Nanobody review: a transglutaminase-like enzyme from Eggerthellaceae

The binder covers a patch of the target where a strongly basic stretch lies beside a small greasy area, with a lone acidic residue close by. The target is a transglutaminase-like enzyme from Eggerthellaceae, and the sequence used may be only one domain of it. The binder is a nanobody. Structures and binding outcomes alike come from a prediction model, and none has been measured in a laboratory.

Target sequence: MDIDFAKKKERRVFNNVKLLIRTYGPENARRIRLRVLEFNTARFLADIPETPPPRRHKLTNRKEEYAVDVKHPFRLVFTPDPASPKSADGAYDISEVTGIIILRVEDYHGN

Starting nanobody sequence: QVQLQESGGGLVQPGGSLRLSCAASGTSISDHLMGWYRQAPGKERELVASISTDDRTNYAESVEGRFTISRDNVKNTLYLQMNSLKPEDTAMYYCRDFYTGSWGQGTQVTVSS

Co-folded model of the target and the binder:
Amino acid sequence: MDIDFAKKKERRVFNNVKLLIRTYGPENARRIRLRVLEFNTARFLADIPETPPPRRHKLTNRKEEYAVDVKHPFRLVFTPDPASPKSADGAYDISEVTGIIILRVEDYHGN
Amino acid sequence: QVQLQESGGGLVQPGGSLRLSCAASGTSISDHLMGWYRQAPGKERELVASISTDDRTNYAESVEGRFTISRDNVKNTLYLQMNSLKPEDTAMYYCRDFYTGSWGQGTQVTVSS
């Protein structure tokens, strides 16, 4: 899938292993790199498993935001590319989503 | 407090041009993924154009070649230049900052024959 970033700093950090480790620590950096490899390999968002290790899931209070696991209690939050096809109810059709936007790494309390 | 304020909408004839502005305060948009959306009556809000953190631009097929997204980092302002306007472009236009999740209040564009 195509990967974009909501903020320039995150693009820079995710593209530099030393910065990634310094920003998130070595274990989070390792898991972030695995999630990014899975995103790059998958053709559609639906190809990312809802089971561990990624455990893709929607965020309960944000219909457009999804997360995958990194080091507990942190998660990698992203949204479908806004140009992606939507179903009749206005939700993204994740079987047709070919691009994502990385928003942030947060703990599951939103910190 | 992050605020986005759109301006530059109005009534225009088919084939005309408008330039929309989105003035940002409480955040710097220079490092953010930014976009313009529109919503026609009875339709869902749809993405029109986006500009990435590395200044790559993307457009909806319906506006490609006619609309241009840009930003002025000194003025902290996002722009949409709309040329060759059609009645189908009639909508409320919204600015979005994808990093903050913020929306503007919208500016009305009406293209009437």

Residues are numbered sequentially along each chain, not by an antibody scheme. On the target, K7, K8 and R11 supply the positive charge, A6, P82, A83 and I101 the greasy surface, and D4 the acid. In the starting model, the binder's CDR1 runs along A6 and K8, with D31 and L33 each making a backbone-to-backbone hydrogen bond there. In CDR2, T53 reaches K7, K8 and R11, and R56 forms a salt bridge with D4. In CDR3, F98 lies against P82 and I101, and Y99 against A6 and K7. Framework residue L47 covers P82 and A83. Each round edits the baseline, the best design so far, and a variant replaces it only if it is predicted to bind better.

1. Round 1 combines D54E in CDR2 with F98M and Y99F in CDR3. The binder bearing D54E + F98M + Y99F is predicted to stick to the target worse than the baseline, which stays. F98 and Y99 both hold sizeable contacts in the baseline, while D54 only grazes R11. The variant's placement is too uncertain to show what replaces them. Swapping F98 for a flexible, non-aromatic side chain may contribute, but the three swaps can't be separated.

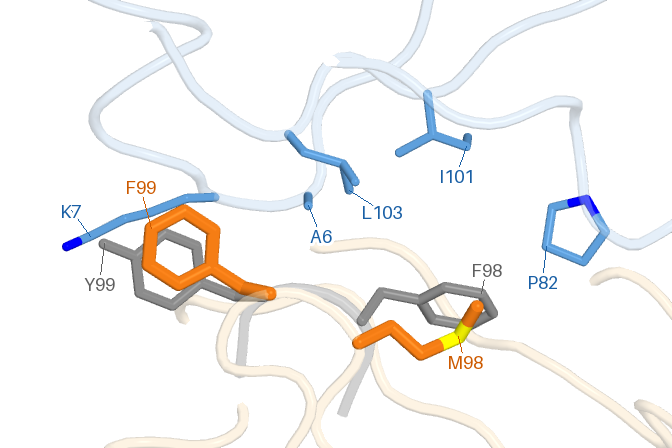
Y99F and F98M near target residues A6, K7, P82, I101 and L103, with old side chains gray, new ones orange and the target blue. The close-ups each come from a single predicted structure, whose polar contacts are dashed; only those that persist from model to model count as bonds in the text.

2. Round 2 joins D31E in CDR1, D54T in CDR2 and Y99F in CDR3. In silico, the D31E + D54T + Y99F variant's affinity declines relative to the baseline, which is kept. D31 sits on K8, D54 lies near R11, and Y99 covers A6 and K7. D31E preserves the negative charge, whereas D54T removes one facing a basic surface, a possible cost. No reliable pose emerges, so the share of each swap stays open.

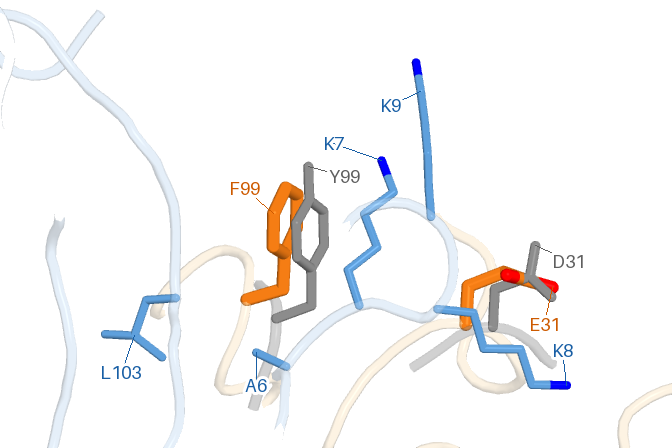
Y99F and D31E beside target residues A6, K7, K8, K9 and L103.

3. Round 3 makes a single swap in CDR3, F98W. The F98W variant is predicted to be a weaker binder than the baseline, so F98 stays. The phenylalanine lies against P82 and I101 on the target. Tryptophan is also aromatic and greasy but larger, and its extra bulk may be hard to accommodate here. The model gives no dependable position for it, so this remains an inference.

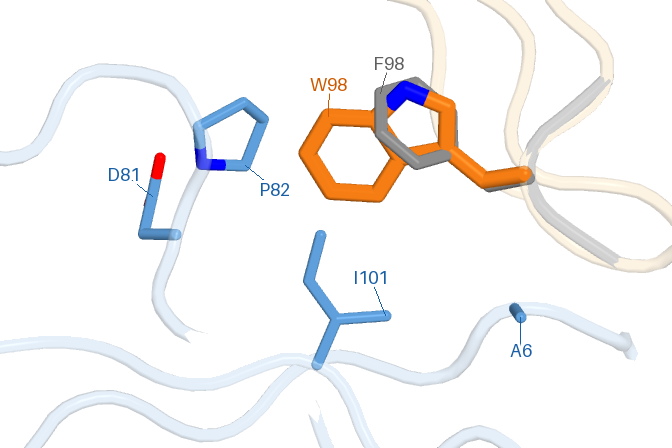
F98W, with the variant laid onto the earlier design's pose, near target residues A6, D81, P82 and I101.

4. Round 4 tests D54Q alone, in CDR2. The binder bearing D54Q is predicted to stick to the target worse than the baseline, which is unchanged. D54 makes only slight contact with the target's R11. Glutamine is close in size to the acid but neutral, so the loss of a negative charge near an arginine is a plausible reason. The new contacts can't be read with confidence.

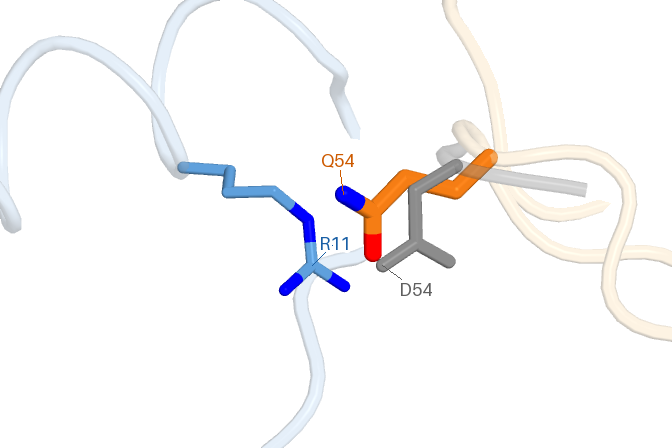
D54Q and target residue R11.

5. Round 5 places an acid in CDR1 with S30E. In silico, the S30E variant's affinity declines relative to the baseline, and S30 is retained. The serine has no lasting contact with the target at this stage, and the glutamate's position is unresolved. A negative charge might look attractive near so many lysines, yet the prediction goes the other way, and the contacts don't say why.

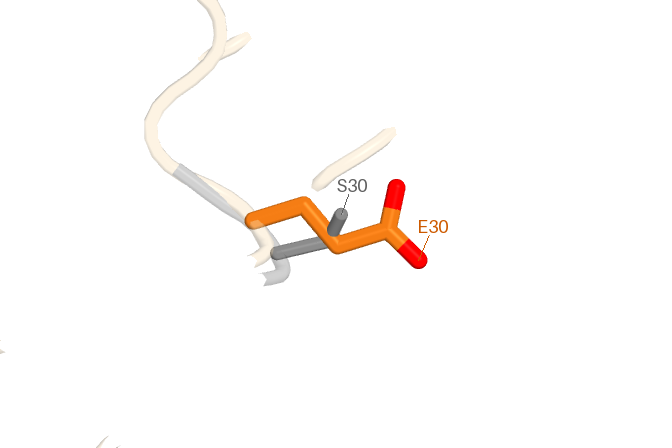
S30E, where no target residue is close enough to be drawn.

6. Round 6 swaps the neighboring CDR1 residue, D31F. The D31F variant is predicted to be a weaker binder than the baseline, so D31 remains. The aspartate lies against K8 and shares a backbone-to-backbone hydrogen bond with it. Phenylalanine could in principle keep a backbone bond, but it replaces an acid facing a lysine with an uncharged ring, which probably suits this spot less well. The model doesn't settle on a pose that would confirm it.

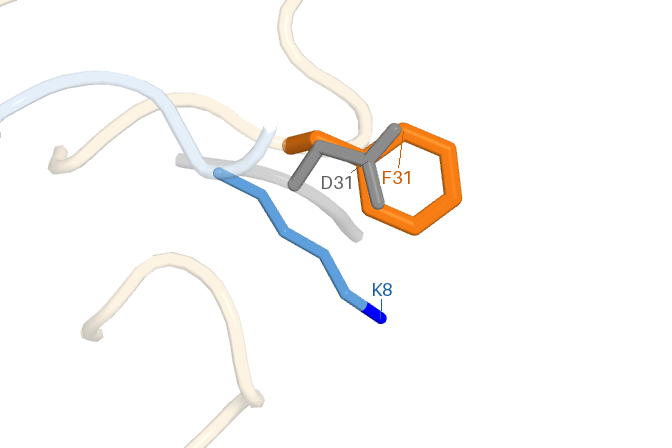
D31F and target residue K8.

7. Round 7 brings in three polar side chains: S52N and N58Q in CDR2, and G101N in CDR3. The binder bearing S52N + N58Q + G101N is predicted to stick to the target better than the baseline and replaces it. S52 hardly reached D4, whereas N52 forms a hydrogen bond with it. Q58 comes near D81 and N101 near E65, both lightly. R56 gives up its salt bridge with D4, but also its position close to the like-charged R11. The new bond at D4 is the clearest gain, though the three swaps arrive together and none can be credited alone.

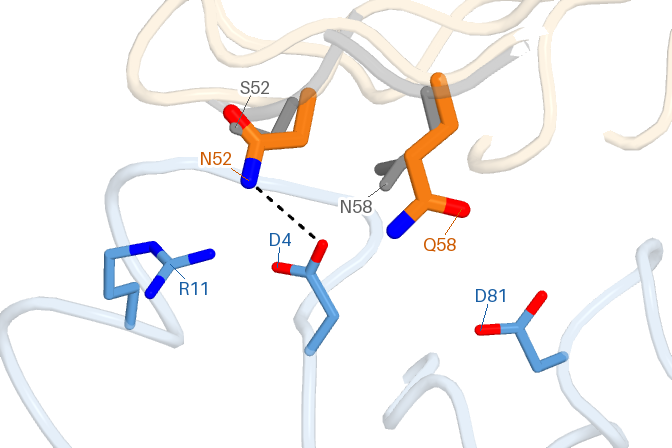
S52N and N58Q near target residues D4, R11 and D81.

8. Round 8 changes one CDR1 residue, S28L. In silico, the S28L variant's affinity improves over the baseline, and L28 is carried forward. Neither the serine nor the leucine has a stable contact with the target. Elsewhere D31 loses its side contact with K8, and F98 its contact with I101. The contacts therefore don't explain the gain. An indirect effect on the loop is possible, but nothing here shows it.

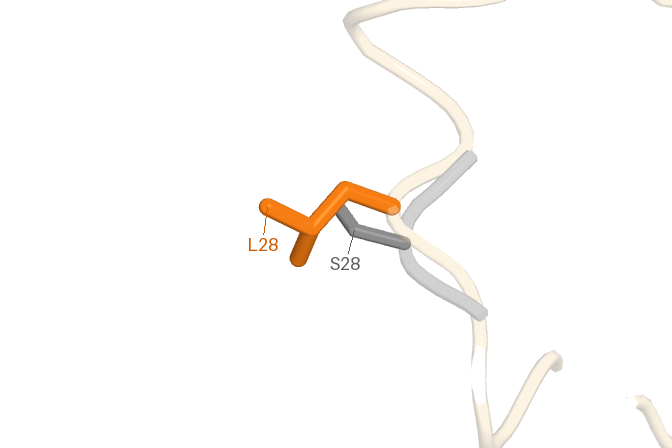
S28L, where no target residue is close enough to be drawn.

9. Round 9 swaps a central CDR1 residue, L33Y. The L33Y variant is predicted to be a much stronger binder than the baseline and takes its place. L33 touched A6 and I101 and held a backbone-to-backbone hydrogen bond with A6. Y33 keeps all of that and also reaches D4 and P82. D31 again lies against K8 and F98 against I101, while D54 loses its packing against R11. A larger aromatic side chain that covers more of this mixed surface is the likely reason, and here the swap stands alone.

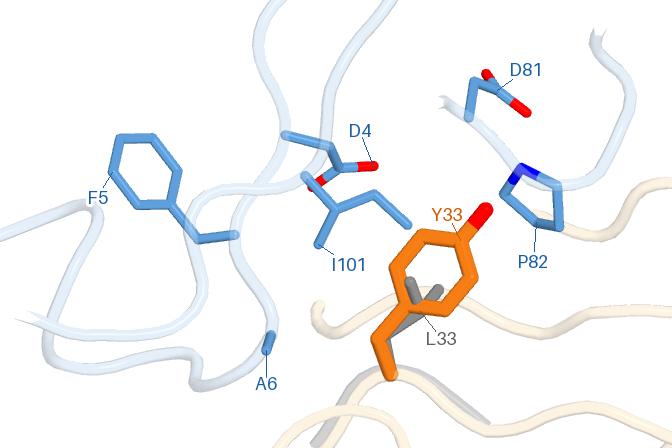
L33Y among target residues D4, F5, A6, D81, P82 and I101.

10. Round 10 changes the CDR2 asparagine to its acid, N52D. The binder bearing N52D is predicted to stick to the target far worse than the baseline, so N52 stays. The asparagine hydrogen-bonds to D4. Aspartate has nearly the same shape but carries a negative charge, and repulsion from the target's own acid is the natural inference. The variant has no trustworthy pose.

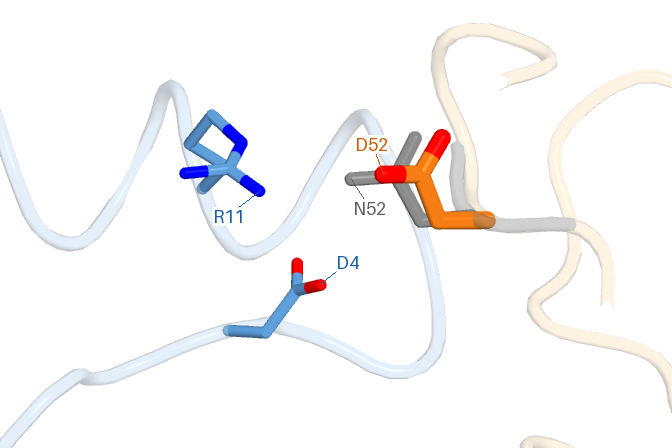
N52D near target residues D4 and R11.

11. Round 11 combines Y33R in CDR1 with N52S and T53S in CDR2. In silico, the Y33R + N52S + T53S variant's affinity declines sharply relative to the baseline, which holds. Y33 spans D4, A6, P82 and I101, N52 bonds to D4, and T53 lies against K7 and K8. Y33R puts a positive charge near a basic stretch, which may hurt. With three swaps and an unresolved pose, the blame can't be divided.

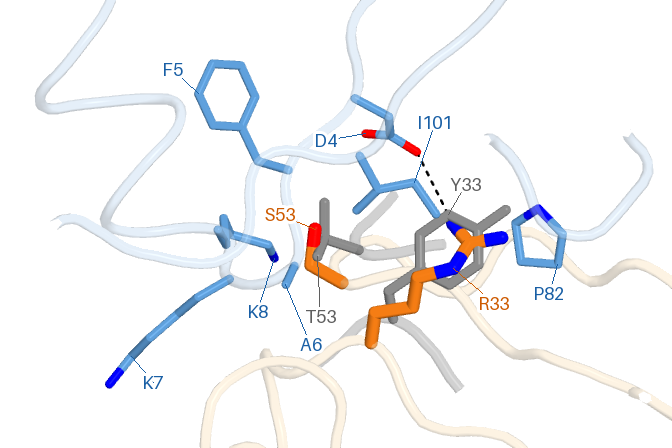
Y33R and T53S near target residues D4, F5, A6, K7, K8, P82 and I101.

12. Round 12 trims side chains with N52A and T53S in CDR2 and Y99F in CDR3. The N52A + T53S + Y99F variant is predicted to be a far weaker binder than the baseline, which is retained. This time the contacts are legible. S53 still covers K7 and K8, and F99 keeps A6 and K7 while adding E10. A52, however, only skims D4, and alanine's side chain can't hydrogen-bond. R56 recovers its salt bridge with D4, close to R11, while D54 loses its own with R11. The loss at position 52 is a reasonable suspect, not an isolated cause.

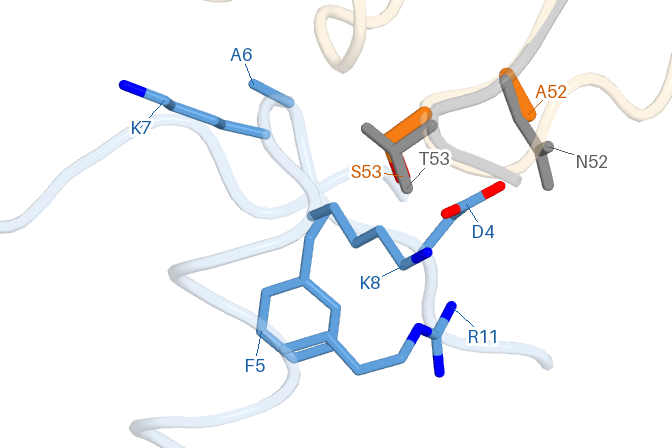
T53S and N52A near target residues D4, F5, A6, K7, K8 and R11.

13. Round 13 joins D31E in CDR1 with T53I and D54Q in CDR2. The binder bearing D31E + T53I + D54Q is predicted to stick to the target better than the baseline, and all three swaps are carried forward. E31 keeps the backbone bond and its contact with K8, though not with K7. I53 holds K7 and K8 and adds F5 and R11. Q54 gives up a salt bridge with R11 for a glancing touch, while the backbone of S30 gains a hydrogen bond to K8. The wider greasy contact of I53 may outweigh the lost charge pair, but the swaps were not tested separately in this setting.

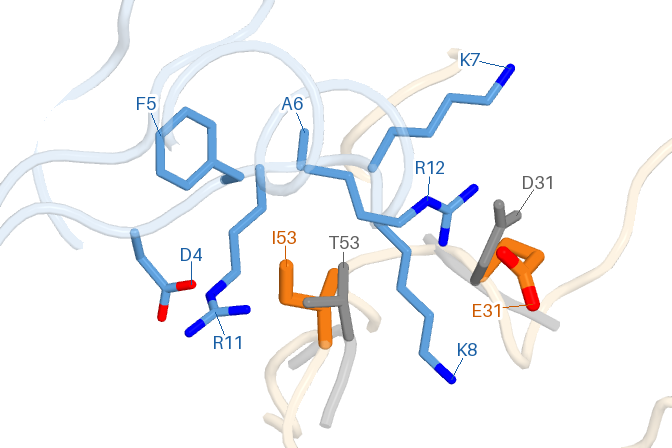
T53I and D31E near target residues D4, F5, A6, K7, K8, R11 and R12.

14. Round 14 returns to CDR3 with Y99M alone. In silico, the Y99M variant's affinity declines relative to the baseline, and Y99 stays. Tyrosine and methionine touch the same target residues, A6 and K7, so the list of contacts doesn't account for the drop. Methionine lacks both the aromatic ring and the hydroxyl, and losing one or both may matter.

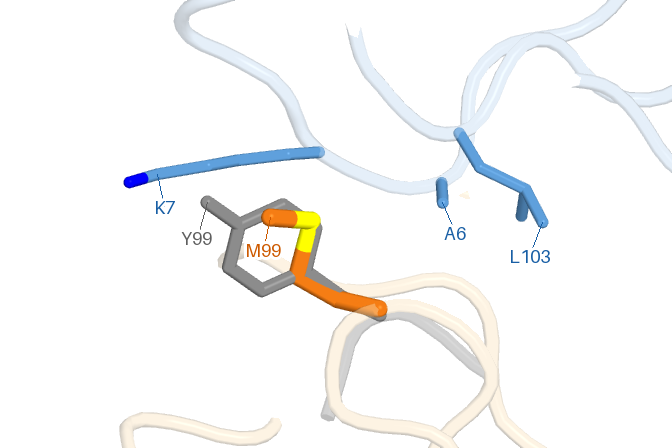
Y99M near target residues A6, K7 and L103.

15. Round 15 combines E31Q and Y33V in CDR1 with Y99D in CDR3. The E31Q + Y33V + Y99D variant is predicted to be a far weaker binder than the baseline, which is unchanged. The model now docks the binder differently. Q31 hardly reaches R43, V33 lies against T41, and D99 forms a salt bridge with R43. The original contacts of these three positions with D4, A6, K7, K8, P82 and I101 are gone. The new acid may favor R43, but the shift can't be pinned on one swap.

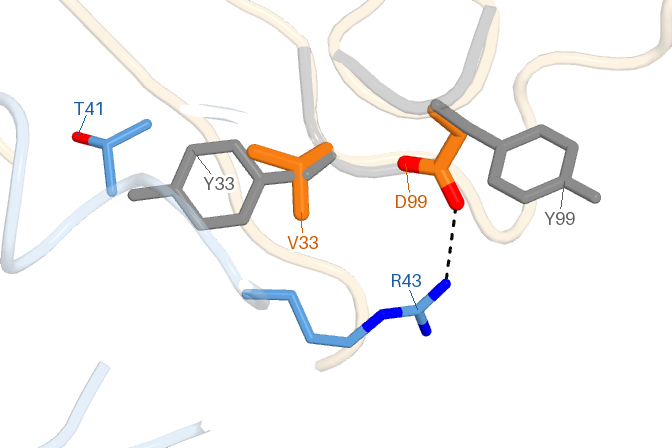
Y33V and Y99D near target residues T41 and R43, with the old binder laid onto the new pose.

16. Round 16 brings together Y33I in CDR1, N52T in CDR2 and F98Y in CDR3. The binder bearing Y33I + N52T + F98Y is predicted to stick to the target far worse than the baseline, which remains. Y33 is the broad contact over D4, A6, P82 and I101, N52 bonds to D4 and lies against it, and F98 covers P82 and I101. Y33I removes an aromatic ring from the center of the site, a likely cost, but the other two swaps may weigh as much. No clear pose is available.

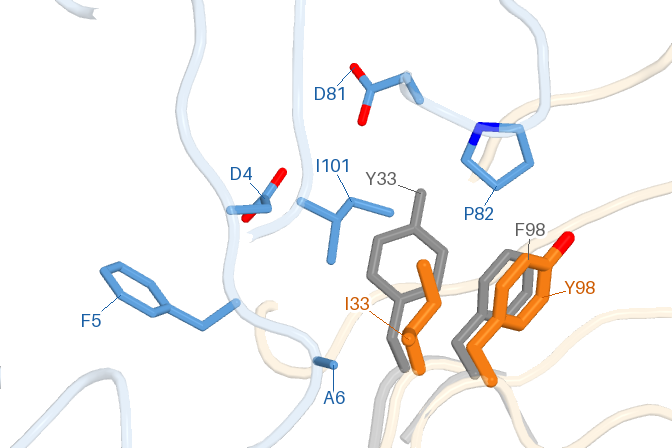
Y33I and F98Y near target residues D4, F5, A6, D81, P82 and I101.

17. Round 17 applies E31S in CDR1, I53D in CDR2 and F98D in CDR3. In silico, the E31S + I53D + F98D variant's affinity falls far below the baseline's, and the baseline stays. E31 lies on K8, I53 spans F5, K7, K8 and R11, and F98 meets P82 and I101. A charged aspartate is a poor match for that last, greasy pair, which may be part of the problem. The pose is unreliable, and the effects can't be separated.

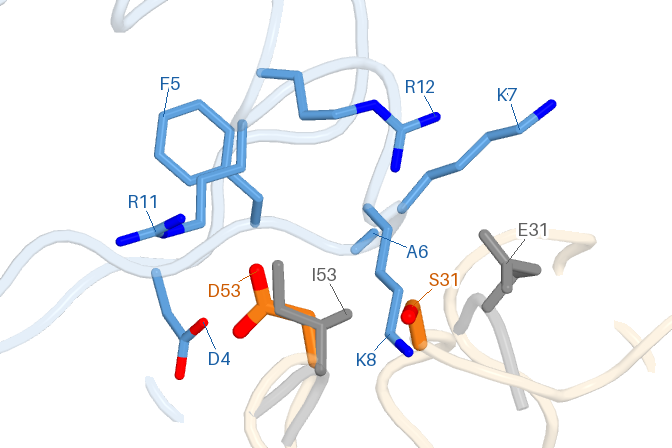
I53D and E31S, with the variant laid onto the earlier design's pose, near target residues D4, F5, A6, K7, K8, R11 and R12.

18. Round 18 shortens one CDR2 side chain with I53V. The I53V variant is predicted to be no different from the baseline in binding, so I53 is kept. Valine still covers K7, K8 and R11 but no longer reaches F5, while Q54 gains a hydrogen bond to R11. The two side chains are similarly greasy, and the small loss and small gain may roughly cancel.

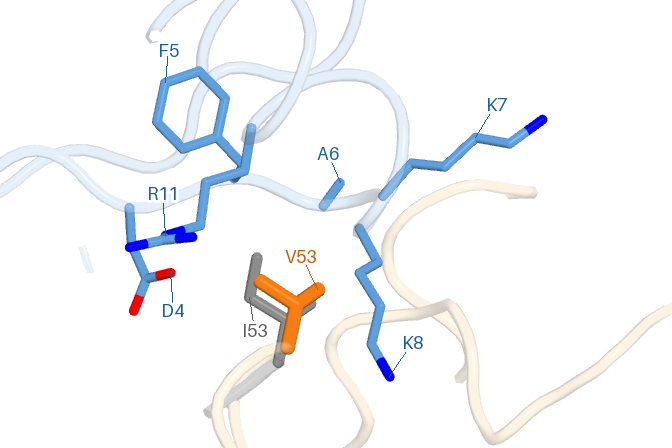
I53V near target residues D4, F5, A6, K7, K8 and R11.

19. Round 19 tries a polar side chain in CDR3, Y99Q. The binder bearing Y99Q is predicted to stick to the target worse than the baseline, which stands. As with methionine, glutamine touches A6 and K7 just as tyrosine does, so the contacts alone don't explain the result. Loss of the aromatic ring is again a fair inference.

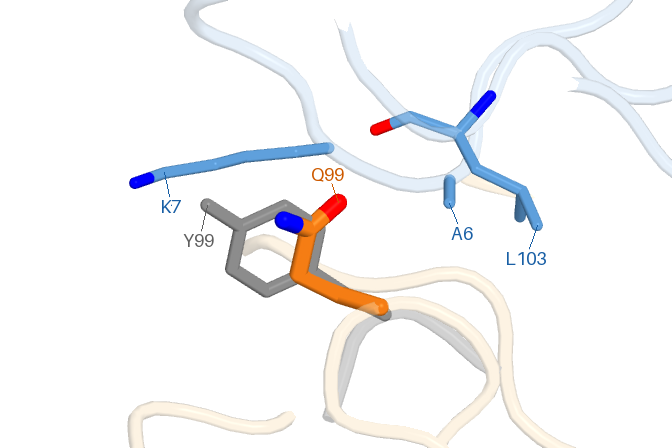
Y99Q near target residues A6, K7 and L103.

The best design overall is the one from round 13. It differs from the start by S28L, D31E, L33Y, S52N, T53I, D54Q, N58Q and G101N, and it is predicted to bind far better than the starting nanobody, with a confidently modelled interface.

Final nanobody sequence: QVQLQESGGGLVQPGGSLRLSCAASGTLISEHYMGWYRQAPGKERELVASINIQDRTQYAESVEGRFTISRDNVKNTLYLQMNSLKPEDTAMYYCRDFYTNSWGQGTQVTVSS

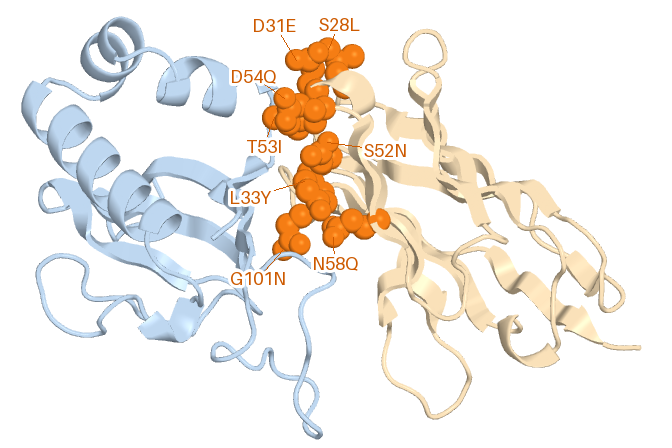
The whole final complex, with the target pale blue, the binder pale orange, and the side chains that differ from the start shown as orange spheres.

What the predictions favor on this target is a broad aromatic at the center, greasy contacts on either side of it, and polar groups matched to the local charge. Position 33 carries the clearest lesson: tyrosine beats leucine by a wide margin on its own, and arginine, valine and isoleucine appear only in combinations that do far worse. F98 belongs against P82 and I101. Tryptophan loses there alone, and methionine, tyrosine and aspartate lose in company. Y99 is also best left as it is, since methionine and glutamine each weaken predicted binding while touching the same residues. Phenylalanine there has been tried only within losing combinations, so the value of the hydroxyl is unsettled.

Near D4, position 52 wants a neutral side chain that can hydrogen-bond, and asparagine serves. An acid there is strongly disfavored, while serine, alanine and threonine appear only in losing combinations. Position 53 suits a branched, greasy side chain over F5, K7, K8 and R11, with valine about equal to isoleucine. At position 31, facing K8, an acid looks sensible: phenylalanine loses alone, and glutamate sits in the best design, though it also appears in one losing combination.

Some points stay open. D54Q is unfavorable alone in the starting design yet part of a later gain, so its value may depend on its surroundings. S28L helps without a visible contact, S30E hurts without a visible cause, and the shares of Q58 and N101 are unknown. The things to avoid are an acid beside D4, the loss of the ring at 98 or 99, and changing several anchor positions at once, which hides the cause of any drop.